The starting design is a nanobody (VHH) of 117 residues that sits against a helix and the neighbouring loops and strand of putative uridine kinase C227.14 from Schizosaccharomyces pombe. All structures and outcomes here are computed predictions, and real binding may differ.

Target sequence: MALQVDAPDVSSYDELYNRAVELLKHQQRVLIGLAGGPGSGKSTLCAILAKAWNERFGSEIVKIIPMDGFHYSLEELDRFDNPEKARALRGAEWTFDADLFYSLVRLMKKITDRELYAPSFDHAIGDPVVDDICVEPKNRILIFEGNYLLLNKPPWSDACKLYDIKAYLPVEHSVARARVAHRHLVSGLCATEEEAIERTDRNDMINLTFVEKNMVTPDIVLQQLRLKTVKTSSL

Starting nanobody: QWQLVESGGGLVQAGGSLRLSCTASGFTFRRYYMGWYRQTAGNEREWVAFITWGGKTIYADSVKGRFTISRDNAKNTVYLQMNSLKPEDTAVYYCATIPEPGDYDYWGQGTPVTVSS

The two are predicted to dock like this:
């Protein structure tokens, strides 16, 4: 007997995959800048795409580099002129080390023949972990994902000149607001739903609006991930 | 105006050791991978070793196990400890940021190393 279950419908992203693979005929590495505001679901989407595309290709051709690893550390934020504000507004554009991010994009574009490293963010620690992500020559498609990747402001806009494909994942504000508030509760950042909504409105939703009003034109506008029903006997 | 100054090269017998130094100025040193390259007459520069801003090290196969790259961010200095030197290690050695700021490469004068048999 086959049970019907819901699974991610990755076919909606075939255009992005096909463009990347076509570029691989002419270059060793393809850089995709995938932006979306807070609550857009970009991290979940990227993880699902990387898994599906690596399975389709037959090797780990895709590697994801989240912008989260480029948060200033809590120690670095404590050296800001107003550390309390910097911690309270963590996630705003100016709380990320954009120059270091741009340096990494340039590095990954230029050097494709040896292993290299990028930072990650450890949510349990609440801070970046240097050199946590290993990028190898076999990782020929790099997906950078984050809020500000397409921001029309240096050095973010300078990095845009290096992406082979600029992708944007839009989200309705009511959906984003609900997702972010829920995440604040589940993560323990906020103790109550009321506190989570207030924090979302005063921080994350302001950041979302900022991205929407200040981005470069993407090459591809992505759809929100949808589920499709599949039979378990085909798994 | 940023600057990279290599030193520590010289003449050494095979099996010997040298320590190269490179002092940086004019830019934010800690924001870059640093690396060593070498060049023999008539050939293109080849990479030797990289060090990340977090201290992980990556080596070319030809030097792995013999050379050690390190950095001191407080002194804006990157080092290359070269042990068990071979005549084929003879070259001019250059340090570099990786990637270079801006749109073009910048190379200093380098420091020559000669390994005699």
């Amino acid at each position: 007997m086959a049970l019907q279950v819901d699974a991610p419908d990755v076919s909606s992203y075939d255009e992005l995959y096909n463009r990347a693979v076509e570029l691989l005929k002419h270059q060793q590495r393809v850089l995709i800048g995938l932006a979306g505001g807070p609550g857009s679901g970009k991290s979940t989407l990227c993880a699902i795409l990387a898994k599906a595309w690596n399975e389709r290709f037959g090797s780990e051709i895709v590697k994801i580099i989240p912008m989260d690893g480029f948060h200033y550390s809590l120690e670095e934020l404590d050296r800001f002129d107003n550390p309390e504000k910097a911690r309270a507004l963590r996630g705003a554009e100016w709380t990320f080390d954009a120059d270091l991010f741009y340096s990494l994009v340039r590095l990954m574009k230029k050097i494709t023949d040896r292993e290299l490293y990028a930072p990650s963010f450890d949510h349990a620690i609440g801070d970046p972990v240097v050199d946590d992500i290993c990028v190898e020559p076999k990782n020929r498609i790099l997906i950078f994902e984050g809020n500000y990747l397409l921001l029309n402001k240096p050095p973010w806009s300078d990095a845009c000149k290096l992406y082979d494909i600029k992708a944007y994942l839009p989200v309705e504000h009511s959906v984003a607001r609900a997702r972010v508030a829920h995440r604040h509760l589940v993560s323990g950042l906020c103790a109550t739903e009321e506190e989570a909504i207030e924090r979302t409105d005063r921080n994350d939703m302001i950041n979302l609006t900022f991205v929407e009003k200040n981005m470069v034109t993407p090459d591809i506008v992505l759809q929100q991930l949808r589920l499709k029903t599949v039979k378990t006997s085909s798994l | 105006q940023w600057q990279l100054v290599e030193s520590g090269g010289g003449l050494v017998q095979a099996g010997g050791s040298l320590r190269l130094s490179c002092t940086a100025s004019g830019f934010t040193f800690r924001r870059y991978y640093m690396g060593w390259y070498r060049q023999t007459a008539g050939n293109e520069r080849e990479w030797v070793a990289f060090i990340t801003w977090g201290g992980k090290t990556i080596y070319a196969d030809s030097v792995k196990g013999r050379f050690t790259i390190s950095r001191d961010n407080a002194k804006n200095t990157v080092y290359l400890q070269m042990n068990s030197l071979k005549p084929e290690d003879t070259a001019v050695y250059y340090c570099a940021t990786i990637p270079e700021p801006g749109d073009y490469d910048y190379w200093g004068q380098g420091t020559p190393v000669t390994v005699s048999s």

Residues are numbered sequentially along each chain, not by an antibody scheme. In CDR1, binder R31 forms a salt bridge with target D97, while binder Y33 lies against target L107 and L116 and hydrogen-bonds to the Y117 backbone. In CDR2, W53 covers target L100, L104 and P119, F50 meets target I111 and R114, and T52 and K56 reach target D131. In CDR3, P99 and E100 engage target R106.

## Variant 1: P99Y and E100Q

Mutating CDR3 with P99Y and E100Q is predicted to impair binding severely. Binder P99 rests on target R106 and L107. The tyrosine gives up L107 for target Y102 and S103, keeping R106 and making a backbone hydrogen bond to it. Binder Q100 loses the hydrogen bond that E100 makes there, and binder F50 comes away from target I111 and R114. New contacts from CDR1 do not compensate, perhaps because a bulky ring in place of a compact proline changes how the nanobody seats.

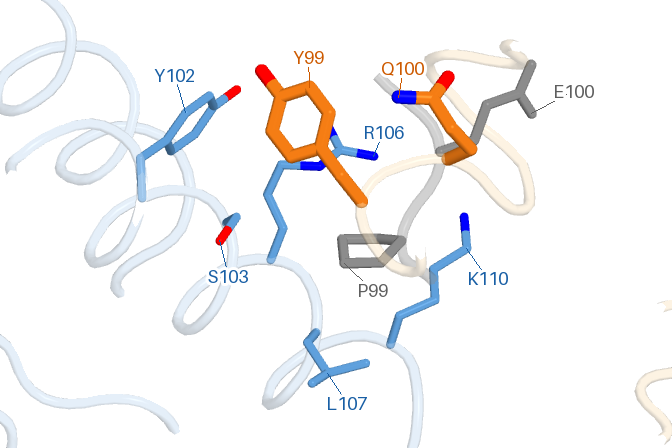
P99Y and E100Q, with old side chains in gray, new ones in orange and target Y102, S103, R106, L107 and K110 in blue. These views use one predicted model apiece and draw its polar contacts as dashes; only those that persist from model to model count as bonds in the text.

## Variant 2: P99Q and E100R

P99Q with E100R is predicted to destabilize the complex greatly. The nanobody has no reliable placement, so its new contacts cannot be read. Losing the proline may loosen the loop, and an arginine could be repelled by target R106 and K110, but neither effect is tested alone. The starting design remains the best so far.

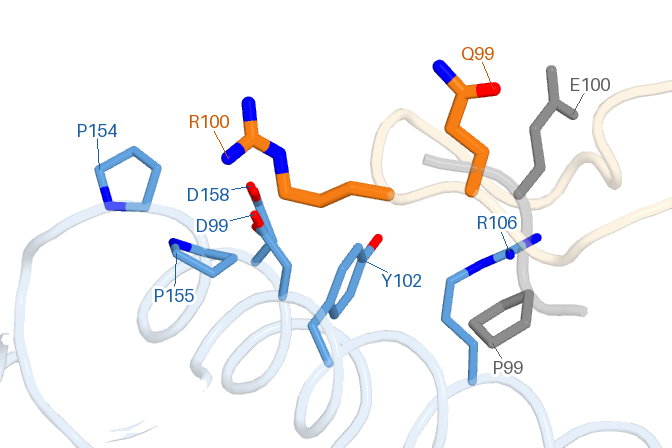
P99Q and E100R, with the old binder overlaid on the new pose near target D99, Y102, R106 and D158.

## Variant 3: A96V and T97A

With A96V and T97A at the base of CDR3, the modelled interaction gets stronger. Neither position holds a steady contact with the target before or after, so the contacts do not explain the gain. An effect on how the loop is supported is possible. Both mutations are carried forward.

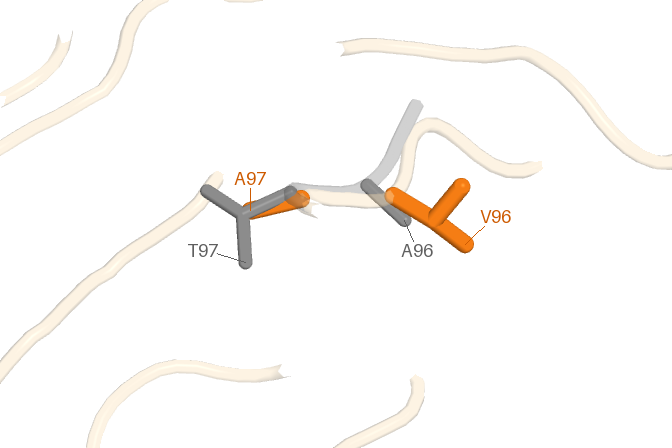
A96V and T97A, with no target residue near enough to be shown.

## Variant 4: W53V

W53V in CDR2 leaves predicted binding about the same. The tryptophan spans target L100, L104 and P119, whereas valine reaches only L100. Meanwhile binder Y33 picks up target L104, and binder E100 gains a salt bridge with target R106, which may offset the loss. This hydrophobic patch seems not to require so large a ring, but the best design so far keeps W53.

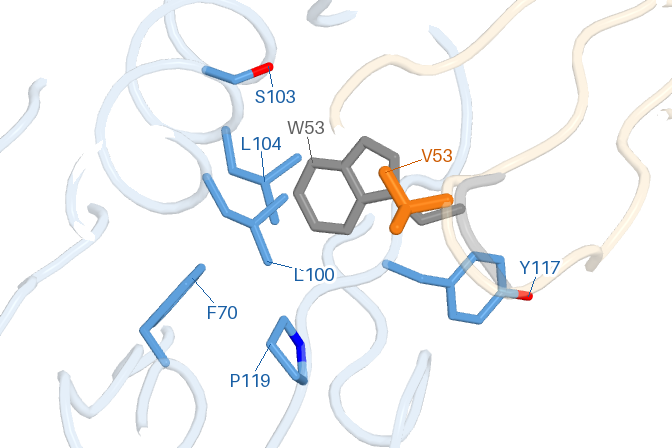
W53V among target F70, L100, S103, L104, Y117 and P119.

## Variant 5: R31W and P101D

Together, R31W in CDR1 and P101D in CDR3 are predicted to diminish binding. Binder R31 pairs with target D97 and lies along D99 and L100. Tryptophan keeps the contact with target D99 and the backbone hydrogen bond to S103, but loses L100 and the salt bridge. Binder position 101 only grazes the target in either form, and binder F50 parts from target I111. Removing a positive charge beside two aspartates is a plausible cost, although the lost proline may also matter. Neither mutation is kept.

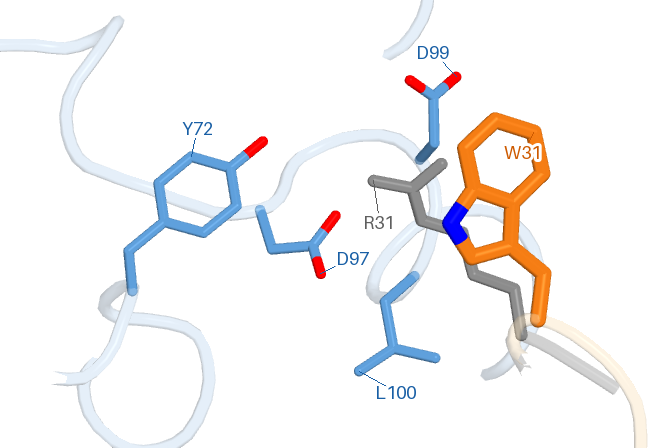
R31W beside target Y72, D97, D99 and L100.

## Variant 6: K64R and V96A

The framework mutation K64R, combined with the reversion V96A, is predicted to boost binding. Neither site makes a lasting contact with the target. The one gain is that binder T52 now packs against target D131, which is too little to say which mutation helps or why. The best design so far now differs from the start by K64R and T97A.

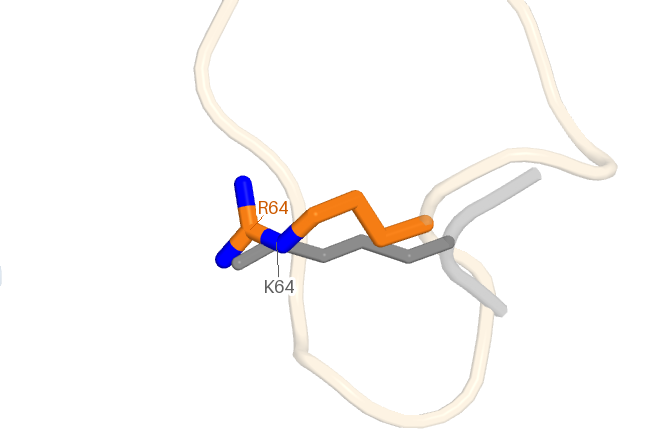
K64R, with no target residue close enough to appear.

## Variant 7: Y104W

Y104W in CDR3 makes no appreciable difference to the modelled interaction. Neither ring engages the target steadily. Elsewhere, binder G102 gains a backbone hydrogen bond to target R106, while binder R31 loses its packing on target D99 and L100 and its backbone bond to S103. These changes may roughly cancel, and the tyrosine stays.

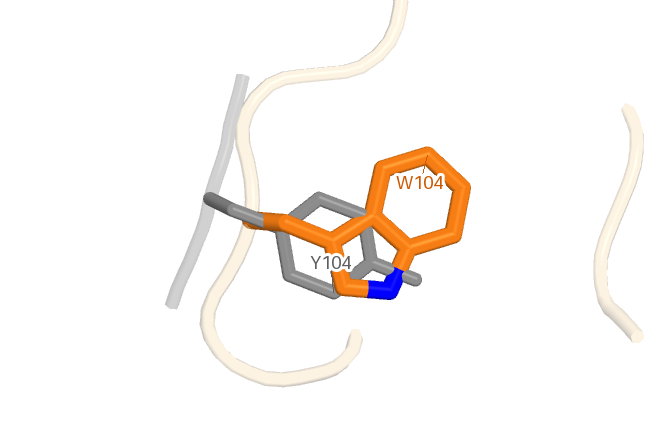
Y104W, with no target residue within drawing range.

## Variant 8: Y33W, W53L and R64K

The modelled interaction gets weaker with Y33W, W53L and R64K. Binder W33 still covers target L107 and L116 and also touches Y117, but the tyrosine's hydrogen bond to the Y117 backbone is gone. Binder L53 reaches target L100 but not L104, and binder R31 loses some of its hold on the helix. Since the smaller valine is tolerated at position 53, the missing hydroxyl or the reversal at position 64 seems the likelier cause. None of the three is kept.

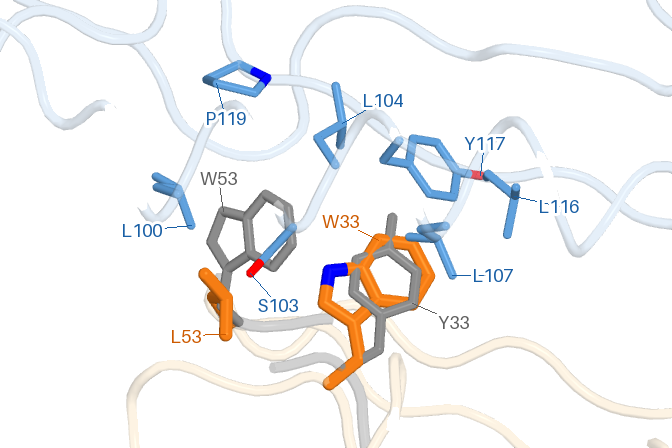
Y33W and W53L with target L100, L104, L107, L116 and Y117.

## Variant 9: W53F and Y106H

W53F in CDR2 with Y106H in CDR3 is predicted to stabilize the complex. Phenylalanine holds target L100 and L104 as tryptophan does, and binder position 106 has no steady contact either way. Around them, binder I98 meets target I111, and backbone hydrogen bonds form from binder K56 to target D131 and from binder G102 to target R106. The smaller ring may let the loops settle closer while still covering both leucines, though an indirect effect of H106 cannot be excluded. Both mutations join the best design so far.

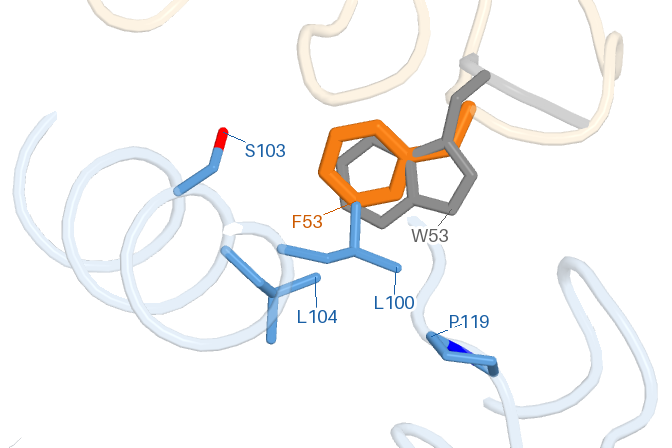
W53F against target L100, S103, L104 and P119.

## Variant 10: I58Q, R64K and D103R

Combining I58Q, R64K and D103R is predicted to impair binding. Binder I58, in CDR2, lies against target E115 and Y117. Glutamine trades Y117 for target R114 and hydrogen-bonds to the E115 backbone. The other two sites make no steady contact. Despite some gains elsewhere, binder F50 loses target I111, and binder T52 no longer packs against target Y117 and D131. The new polar bond may be a poor exchange for this packing, but the glutamine's share is not isolated. The variant is dropped.

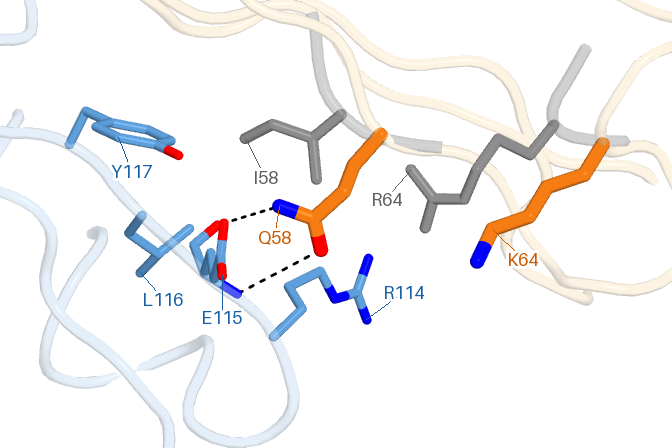
I58Q and R64K, shown with target R114, E115, L116 and Y117.

## Variant 11: Y32W, I58Q and R64K

When Y32W accompanies I58Q and R64K, the modelled interaction gets much weaker. Binder position 32 only brushes target S103 with either ring, and binder Q58 bonds to the target E115 backbone without the isoleucine's packing. The nanobody shifts, breaking the salt bridges from binder R30 to target D97 and from binder R31 to target D99, although R31 finds target E76. The two mutations shared with the previous variant cost less there, which suggests that the larger ring disturbs CDR1. The best design so far is unchanged.

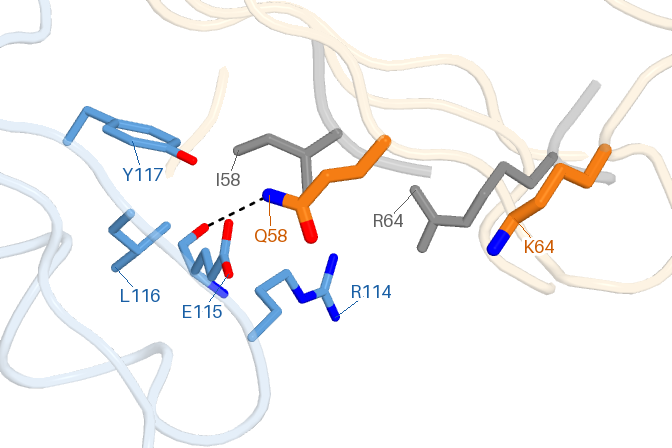
I58Q and R64K in this variant, with target R114 through Y117.

## Variant 12: F53W, R64K and Y104F

F53W, R64K and Y104F together are predicted to diminish binding. Tryptophan covers the same target leucines, L100 and L104, and binder positions 64 and 104 remain without steady contacts. The losses lie elsewhere: binder R30 and R31 give up their salt bridges to target D97 and D99 respectively, and binder K56 loses its backbone bond to target D131. This fits the idea that phenylalanine seats the loops better, though the other mutations may contribute. None is adopted.

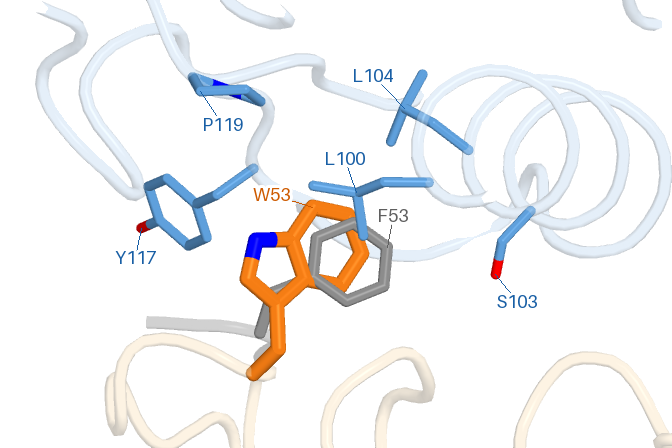
F53W near target L100, S103, L104, Y117 and P119.

## Variant 13: F50Y and R64K

F50Y paired with R64K is predicted to destabilize the complex. The tyrosine keeps the ring's contacts with target I111, R114 and L116 and adds a hydrogen bond to R114, so the contacts offer no explanation. A hydroxyl may be costly to bury here, or the distant reversal at binder position 64 may be responsible. The binder retains F50 and R64.

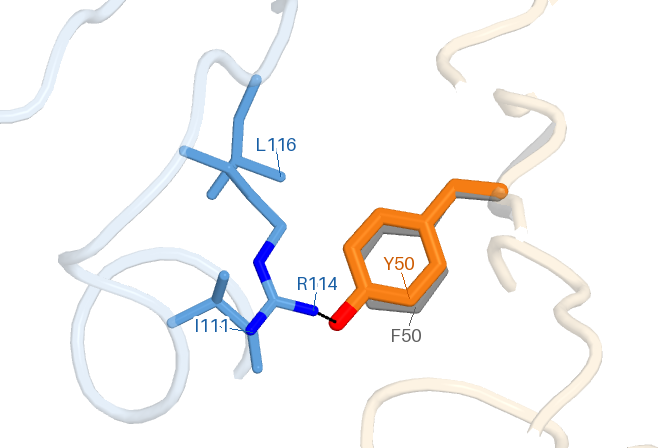
F50Y beside target I111, R114 and L116.

## Variant 14: R31Y, Y33V and K56L

R31Y, Y33V and K56L are predicted to impair binding drastically. No dependable pose emerges, so only the old contacts can be described. Binder R31 pairs with target D97 and D99, binder Y33 links target L107 to L116 and the Y117 backbone, and binder K56 lies against target Y117 and D131. Removing two positive charges near aspartates along with a central ring probably strips away too much at once. The mutations are discarded.

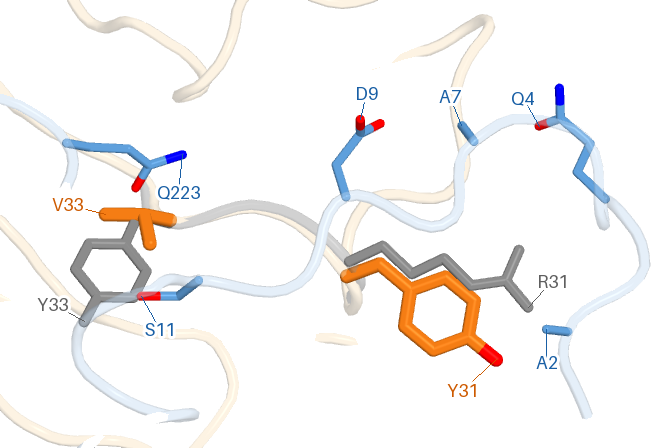
R31Y and Y33V, with the old binder overlaid on the new pose near target A2, Q4, A7, D9, S11 and Q223.

## The resulting design

The best design overall is variant 9, which carries W53F, K64R, T97A and Y106H. Together these are predicted to improve binding greatly over the start, and the interface is modelled with confidence.

Final nanobody: QWQLVESGGGLVQAGGSLRLSCTASGFTFRRYYMGWYRQTAGNEREWVAFITFGGKTIYADSVRGRFTISRDNAKNTVYLQMNSLKPEDTAVYYCAAIPEPGDYDHWGQGTPVTVSS

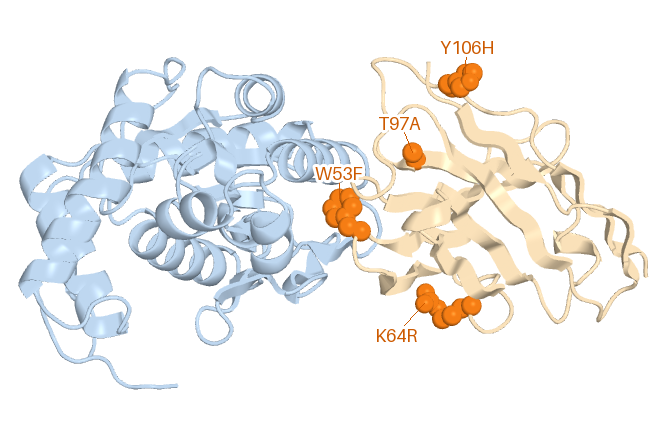
The final complex, with the target in pale blue, the binder in pale orange and side chains that differ from the start as orange spheres.

The predictions favor a hydrophobic centre with complementary charges around it. Binder F53 covers target L100 and L104, binder Y33 covers target L107 and L116 while bonding to the Y117 backbone, and binder F50 and I98 meet target I111. Binder T52, K56 and I58 gather around target Y117, with the first two also holding D131. Arginines at binder positions 30 and 31 suit the target's acidic E76, D97 and D99. In CDR3, compact P99 sits on the helix, E100 pairs with target K110, and E100 and G102 make backbone hydrogen bonds to target R106.

Away from the interface, the predictions favor keeping binder R64, A97 and H106, although none is tested alone. Every variant that restores K64 fares worse, always alongside other mutations. Position 53 tolerates a smaller hydrophobic side chain, and position 104 a larger ring. The changes to avoid, all judged in combinations, are replacing P99 and E100, removing the charge at 31, exchanging Y33, enlarging the ring at 32, and adding polarity at 50 or 58, where an extra hydrogen bond does not bring better predicted binding.